# A nanobody against an archaeal YbaK domain

The target is an archaeal YbaK/aminoacyl-tRNA synthetase-associated domain-containing protein.

Target sequence: MGLEEVIESLGGEMINVGKPVKTVAQAVKATGVSPRQIIKSLVLISEKGPILAIVDGESKVSLEKIKQHFGEVRLATPEEVKEITGFEVGGVPPVGINIKTIVDPKVLENEFVIGGGGRIDKLCKLSPKKIVEYQKAEIIEIRE

Starting nanobody, numbered sequentially rather than by an antibody scheme: EVQLVESGGGLVQAGGSLRLSCVASGISFEYGFLAWYRQPPGNERDWVATIMGSSQSYADSVKGRFTVSRDNAKNTLYLQMNSLEPEDTATYYCWDGDNRIWGQGTLVTVSS

Modelled complex:
Amino acid sequence: MGLEEVIESLGGEMINVGKPVKTVAQAVKATGVSPRQIIKSLVLISEKGPILAIVDGESKVSLEKIKQHFGEVRLATPEEVKEITGFEVGGVPPVGINIKTIVDPKVLENEFVIGGGGRIDKLCKLSPKKIVEYQKAEIIEIRE
Amino acid sequence: EVQLVESGGGLVQAGGSLRLSCVASGISFEYGFLAWYRQPPGNERDWVATIMGSSQSYADSVKGRFTVSRDNAKNTLYLQMNSLEPEDTATYYCWDGDNRIWGQGTLVTVSS
Repeated sequence: MGLEEVIESLGGEMINVGKPVKTVAQAVKATGVSPRQIIKSLVLISEKGPILAIVDGESKVSLEKIKQHFGEVRLATPEEVKEITGFEVGGVPPVGINIKTIVDPKVLENEFVIGGGGRIDKLCKLSPKKIVEYQKAEIIEIRE
Repeated sequence: EVQLVESGGGLVQAGGSLRLSCVASGISFEYGFLAWYRQPPGNERDWVATIMGSSQSYADSVKGRFTVSRDNAKNTLYLQMNSLEPEDTATYYCWDGDNRIWGQGTLVTVSS
């Protein structure tokens, strides 16, 4: 099942922006939503394998908090992101990647969130509850 | 109309225990996405614990001391709080994430 089909099956939608959207600020401008409704999907490398970490657009991820749960951890390189996920950095979606997924509880306070749509010129709109259910994500405080 | 009513707060000495309850009317908690939050005096509301299906998650500051649970027969969400510290002093709120409603809150004061 392709990414768009997965998103639609979860009651979400794909948004074609028509130009690159690489930052939270650009996503806010493109969609008009609050920065807290934008999510960042980060690929991390840990001792136990890759992790998809999801935080809201207002927050910074804390590698120290993630380390407390998963041991030594670092950001994946762009090459690693592509190899692990099949997506480019800046386009990584919050669903459709079969790796350990962790989500900050602040993300779940939103009715819907805006995340990467698989390409740098696409976004997706999804319920964060559906992200947790589909990815079988663990809810962990990972924001600073 | 859906309502959430918390109870069980009060004054307790450090090291003590309390059990908070949140009773729902107008909805079923059985398959719910439910959480406890707390608001310390003069501060923002902080996440404490979530129960979603059969999974429970906890803030690191309460892990091992607090337990969230649900009694579907009584339509009640619980928070068992053990080894209480003065830093746990807050108004505790029940939150239903499916209906996006909050309870009124119950005050917990932990004295040193």

All structures and effects on binding described here are computed predictions, not laboratory measurements.

## CDR3 and its neighbouring loops

Would you keep a candidate with the replacement D98E in the binder's CDR3, or drop it?

Result: Drop it; predicted binding suffers greatly. In the starting design, which is the first incumbent, Asp98 forms a salt bridge with target Lys129. Glutamate has the same charge but is one carbon longer, and the candidate finds no reliable pose. This suggests that reach matters here as well as charge.

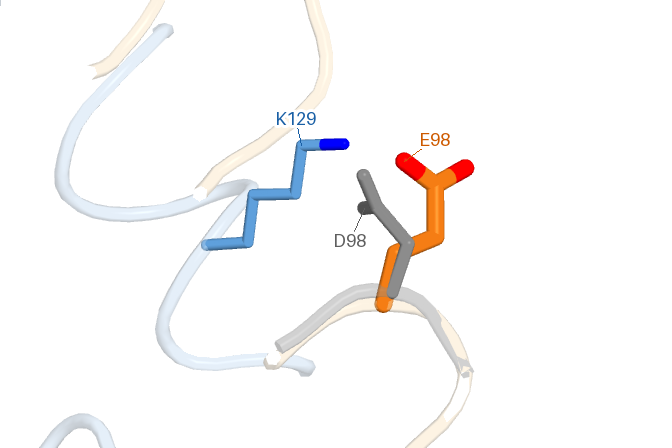
D98E overlaid on the incumbent's pose, with the old side chain gray, the new one orange and target Lys129 blue. These views use one predicted model apiece and draw its polar contacts as dashes; the discussion ignores those that don't recur across predictions.

Does combining A59L in CDR2 with D98E impair binding?

Result: Yes, predicted binding is severely impaired. Binder Ala59 only grazes target Glu141, and with leucine there and glutamate at 98, no dependable complex emerges. D98E does this by itself, so all we learn of Leu59 is that it offers no rescue.

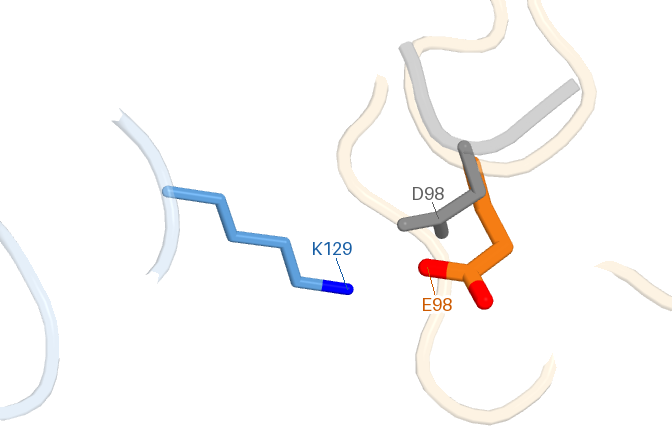
D98E beside target Lys129, overlaid on the incumbent's pose.

Does Y31K in CDR1 sacrifice binding strength?

Result: No, predicted strength improves, and this candidate becomes the incumbent. Neither the binder's old tyrosine nor its new lysine touches the target consistently, so contacts do not explain the gain. Exchanging an aromatic ring for a flexible, charged side chain may act indirectly through the loop.

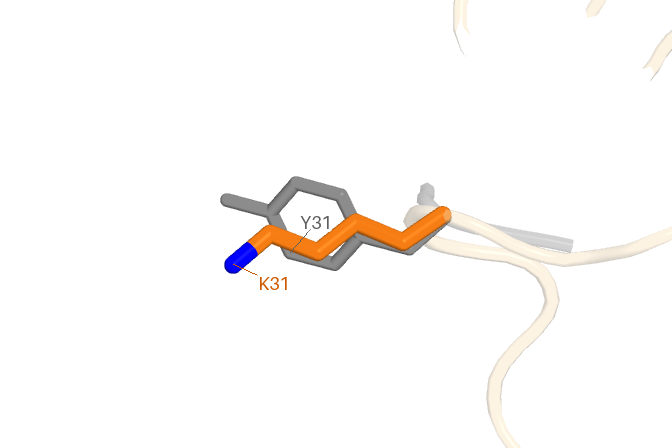
Y31K, with no target residue near enough to be drawn.

## CDR2 and the strand at target Ile139

Following S57Q in CDR2, how does the binder compare with the incumbent?

Result: It is predicted to bind far worse. Glutamine rests against target Ile139, as Ser57 does, but the binder shifts. Its Tyr37 loses a hydrogen bond to target Glu109, and its Met52 comes away from target Lys129. The longer side chain seems to fit only by displacing the rest of the interface.

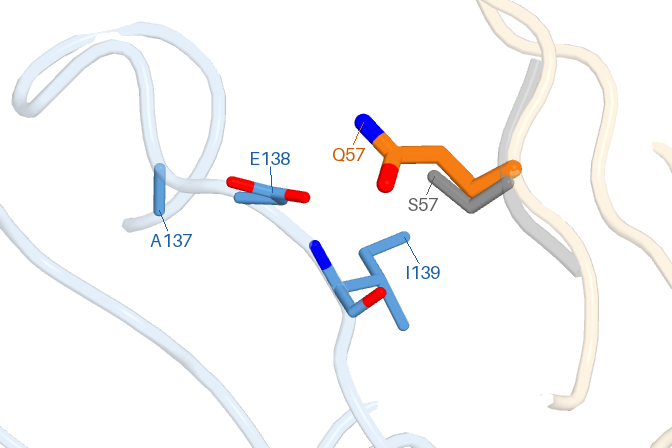
S57Q beside target Ala137, Glu138 and Ile139.

Would a candidate with S57L outcompete the incumbent for the target?

Result: No, it is expected to lose by a wide margin. Leucine might seem a natural partner for the hydrophobic target Ile139, yet the serine's contact gives way to an uncertain pose. With polar and nonpolar replacements both faring badly, limited room is a plausible common cause.

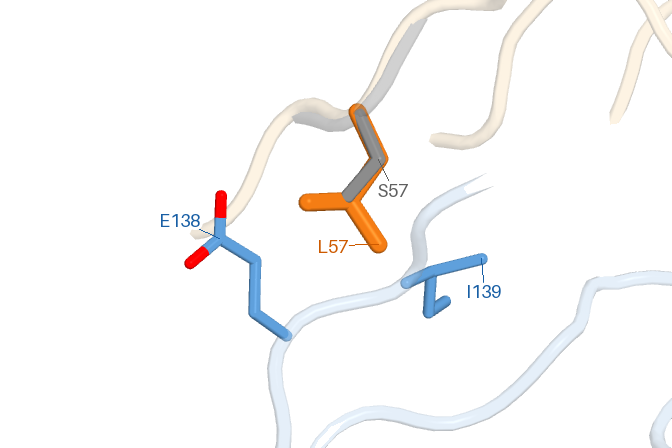
S57L near target Glu138 and Ile139, overlaid on the incumbent's pose.

Would you keep or drop T50V, also in CDR2?

Result: Drop it; computed binding falls sharply. Binder Thr50 and its replacement both lie against target Ile139, so the contacts leave this loss unexplained. Valine has nearly the same shape but a methyl in place of the hydroxyl, which hints that the hydroxyl has a structural role.

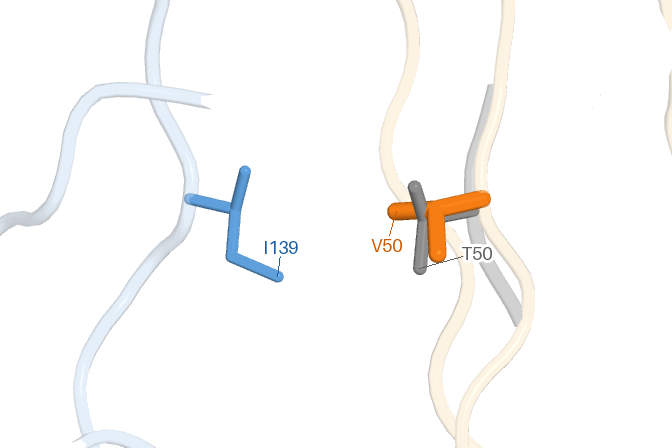
T50V next to target Ile139.

## Around target Leu108, Lys129 and Ile139

Does F33L in CDR1 impair binding to the target?

Result: No, it improves predicted binding, and Leu33 joins Lys31 in the incumbent. Binder Phe33 touches target Leu108 and Lys129, whereas leucine here keeps only the Lys129 contact. The smaller hydrophobic group may sit more comfortably against the lysine's hydrocarbon stem, so touching more residues is not necessarily an advantage.

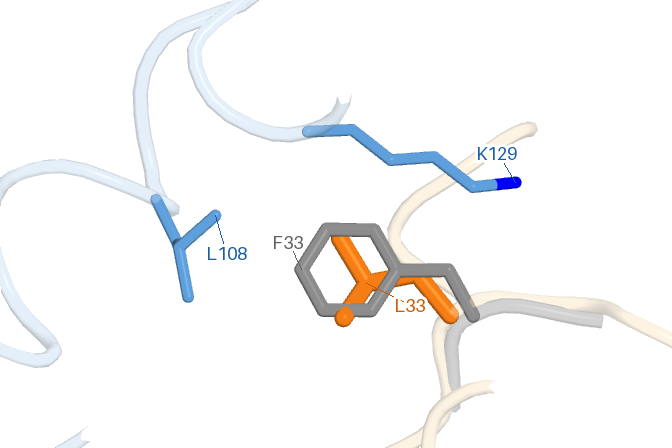
F33L beside target Leu108 and Lys129.

Does G32N in CDR1, together with S57M in CDR2, sacrifice binding strength?

Result: Yes, a great deal of predicted strength is lost. The incumbent's Gly32 brushes target Lys129 and its Ser57 meets target Ile139, but the candidate cannot be placed with confidence. Methionine is another large residue at 57, making it the likelier culprit, though neither replacement is tested alone.

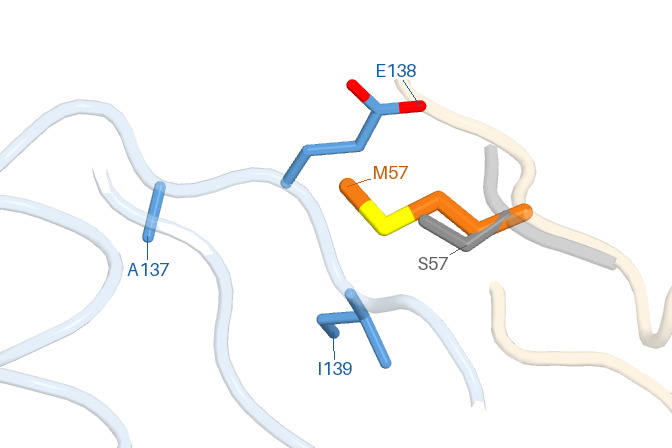
S57M beside target Ala137, Glu138 and Ile139.

Following S57M and the CDR3 replacement G97F, how does the binder compare with the incumbent?

Result: Its modelled binding is much weaker. Binder Gly97 has no lasting target contact, and without a trustworthy pose we cannot tell what phenylalanine would add. Giving up the small serine beside target Ile139 again accompanies a loss, so this says little about Phe97.

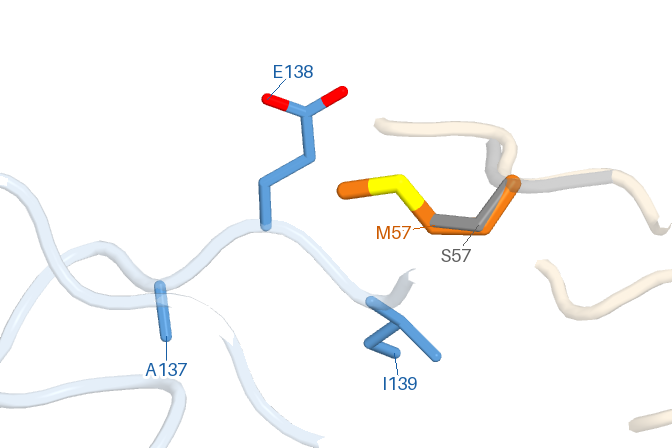
S57M near target Ala137, Glu138 and Ile139, overlaid on the incumbent's pose.

Would a candidate carrying L33I and S57L outcompete the incumbent?

Result: No, it is predicted to fall far behind. The incumbent's Leu33 leans on target Lys129 and its Ser57 on target Ile139, while the candidate has no well-defined placement. Isoleucine branches closer to the backbone than leucine and could fit differently, but S57L alone is enough to produce such a result.

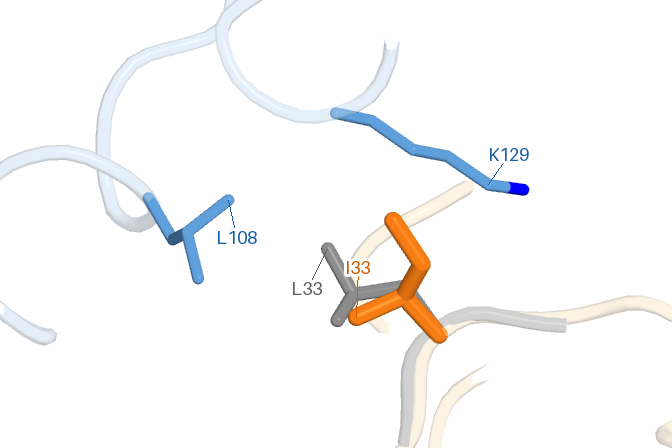
L33I near target Leu108 and Lys129, overlaid on the incumbent's pose.

Would you keep or drop a candidate with both G97F and R100N in CDR3?

Result: Drop it; predicted binding suffers badly. Binder Phe97 gains contacts with target Pro128 and Lys129. However, Arg100 hydrogen-bonds to the backbone of target Glu109 and lies against Glu111, and the shorter, neutral asparagine holds neither.

Elsewhere, binder Met52 reaches target Glu133, and binder Asp60 gains a backbone hydrogen bond with target Glu141, bringing two negative charges close. Losing arginine beside an acidic patch may outweigh the new contacts, although its effect is not isolated.

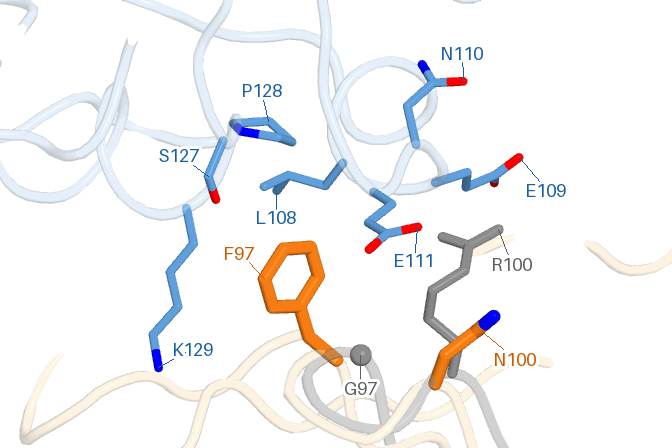
G97F and R100N among target residues including Glu109, Glu111, Pro128 and Lys129.

## The helix at target Lys129 and the loop beyond it

Does the CDR2 pair M52L and S55R impair binding?

Result: No, predicted binding improves, and both replacements enter the incumbent. Binder Leu52 preserves methionine's nonpolar contacts with target Lys129 and Val132. Ser55 has no regular partner, but arginine reaches the backbone of target Lys136 and Ala137 and forms hydrogen bonds. Its long side chain and multiple donors suit exposed carbonyls. These bonds offer an explanation, but the gain belongs to the pair.

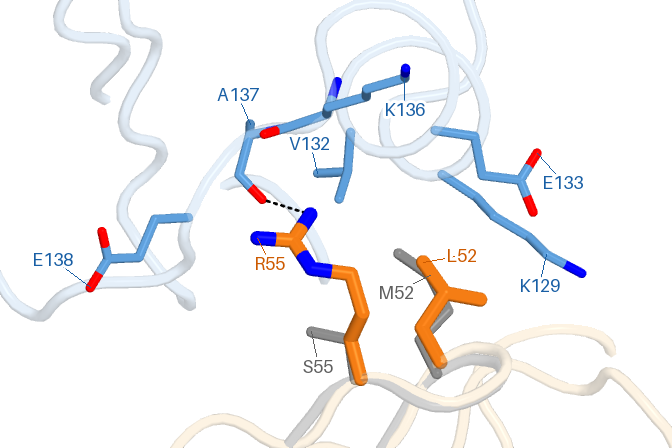
M52L and S55R with target residues including Lys129, Val132, Lys136 and Ala137.

Does L33G in CDR1, combined with A59Q in CDR2, sacrifice binding strength?

Result: Yes, computed strength drops steeply. Glycine removes the binder side chain that rests on target Lys129, while glutamine adds bulk where Ala59 skims target Glu141. No convincing pose remains. Lost packing and a looser CDR1 are plausible causes, but Gln59 may contribute too.

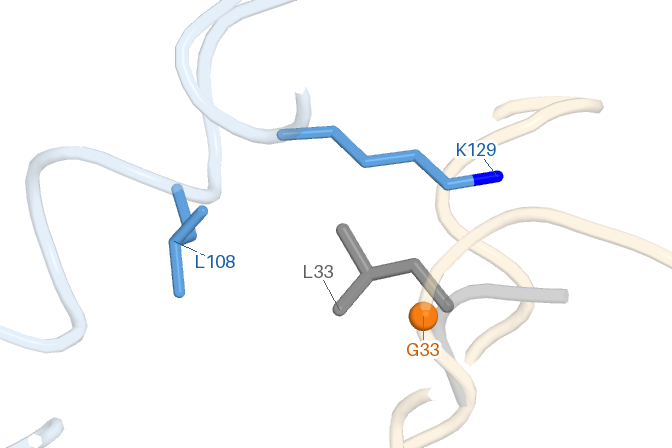
L33G near target Leu108 and Lys129, overlaid on the incumbent's pose.

Following D98E in the present incumbent, how does binding compare?

Result: The candidate is predicted to bind far worse. This time binder Glu98 keeps aspartate's salt bridge to target Lys129 and also packs against it. But the pose moves, and binder Arg55 loses its hydrogen bond to the backbone of target Lys136. The extra carbon apparently preserves one interaction at the expense of the wider fit.

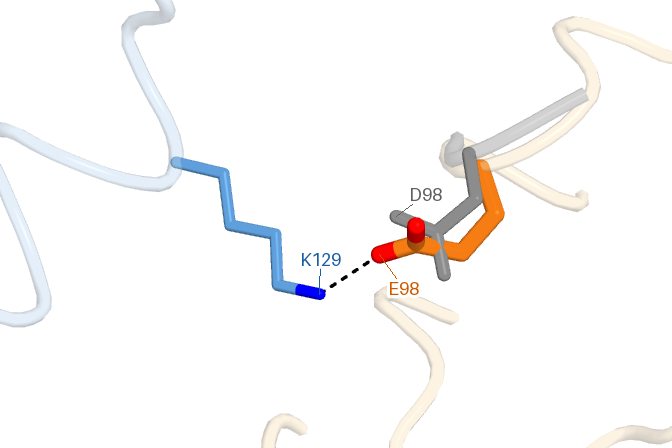
D98E next to target Lys129.

Would a candidate with K31G and L33D in CDR1 outcompete the incumbent?

Result: No, it is expected to lose heavily. By now binder Lys31 makes a backbone hydrogen bond with target Lys129, alongside the packing from Leu33. The candidate has no credible pose. Aspartate could in principle pair with the lysine, but it gives up nonpolar surface, and glycine may loosen the loop. The two effects cannot be separated.

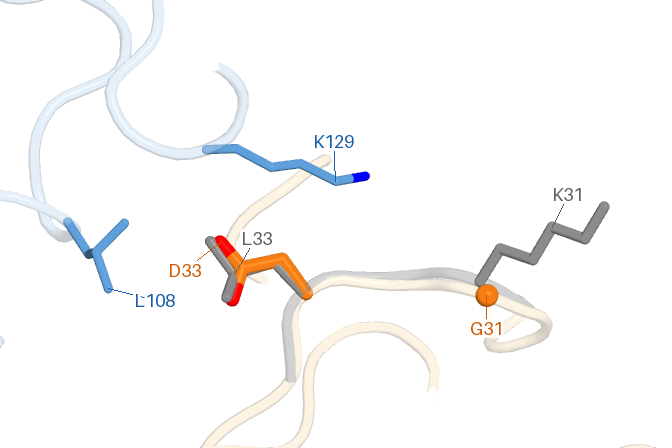
K31G and L33D near target Leu108 and Lys129, overlaid on the incumbent's pose.

Would you keep or drop a candidate with G32N in CDR1 and G97F in CDR3?

Result: Keep it; predicted binding improves, and it becomes the incumbent. Binder Asn32, like glycine, only brushes target Lys129. Phe97 lays its ring against target Leu108, Pro128 and Lys129, a largely nonpolar surface that Gly97 leaves unused.

Binder Asp60 gains the backbone hydrogen bond with target Glu141 despite their like charges, while binder Tyr37 and Trp95 lose their contacts with target Glu109. The ring's packing plausibly pays for this, though only the pair can be credited. Both replacements appear in earlier losing candidates, which points suspicion at their partners there, S57M and R100N.

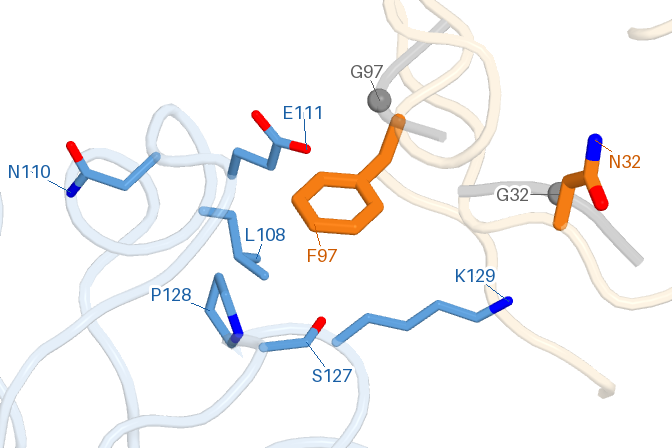
G32N and G97F with target residues including Leu108, Pro128 and Lys129.

Does the CDR1 pair N32L and L33I impair binding?

Result: Yes, predicted binding is greatly impaired, and the incumbent stays. Its Asn32 lightly touches target Lys129, and its Leu33 now contacts both target Leu108 and Lys129. The candidate yields no reliable pose. Isoleucine's branching may suit this spot poorly, or leucine at 32 may disturb the loop.

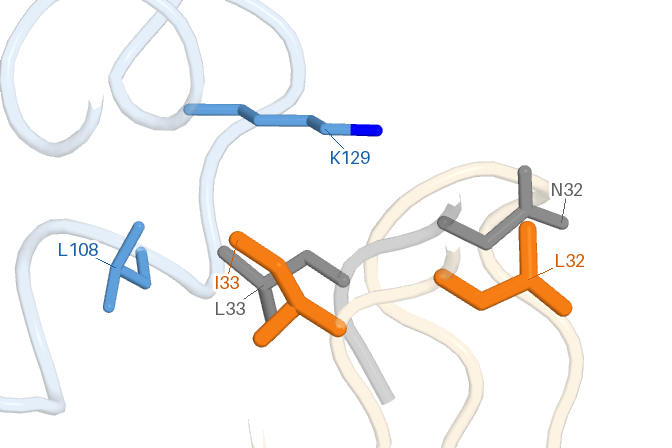
N32L and L33I beside target Leu108 and Lys129.

## What this target wants from a binder

The best design carries Y31K, G32N, F33L, M52L, S55R and G97F. It is predicted to bind far better than the starting nanobody, and its modelled interface is of high confidence.

Final sequence: EVQLVESGGGLVQAGGSLRLSCVASGISFEKNLLAWYRQPPGNERDWVATILGSRQSYADSVKGRFTVSRDNAKNTLYLQMNSLEPEDTATYYCWDFDNRIWGQGTLVTVSS

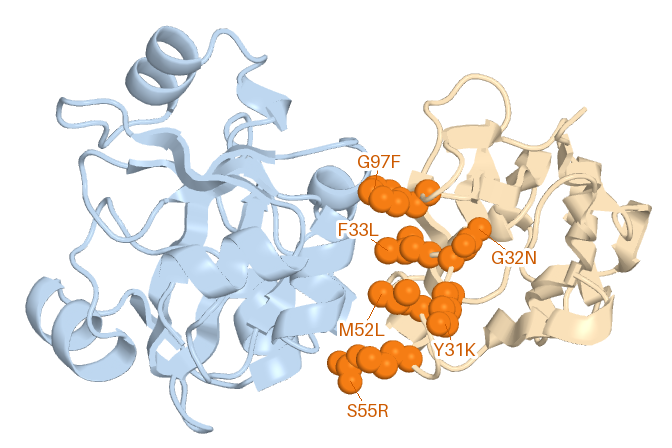
The final complex, with the target pale blue, the binder pale orange and the side chains that differ from the start as orange spheres.

The predictions favor surrounding target Lys129 with complementary chemistry. Binder Asp98 supplies a short acidic side chain for the salt bridge, and Lys31 a backbone hydrogen bond. Leu33 and Phe97, with Asn32 alongside, cover the lysine and target Leu108 with nonpolar surface, the ring also reaching target Pro128.

In CDR2, they favor a hydrophobic Leu52 against target Val132 and Glu133, paired with a long Arg55 that bonds to the backbone of target Lys136 and Ala137. Beside target Ile139 they favor small hydroxyl-bearing residues: binder Thr50, and Ser57, which in the final model hydrogen-bonds to that isoleucine's backbone.

Three unchanged binder residues complete the interface. Trp47 packs against target Pro105, Ile139 and Glu141, Asp60 hydrogen-bonds with target His69 and Glu141, and Arg100 lies against target Glu111.

The predictions argue most directly against glutamate at binder position 98, valine at 50 and larger side chains at 57. Replacing Leu33, Ala59 or Arg100 also fares badly, but only ever in combination with another replacement, so those warnings are less certain.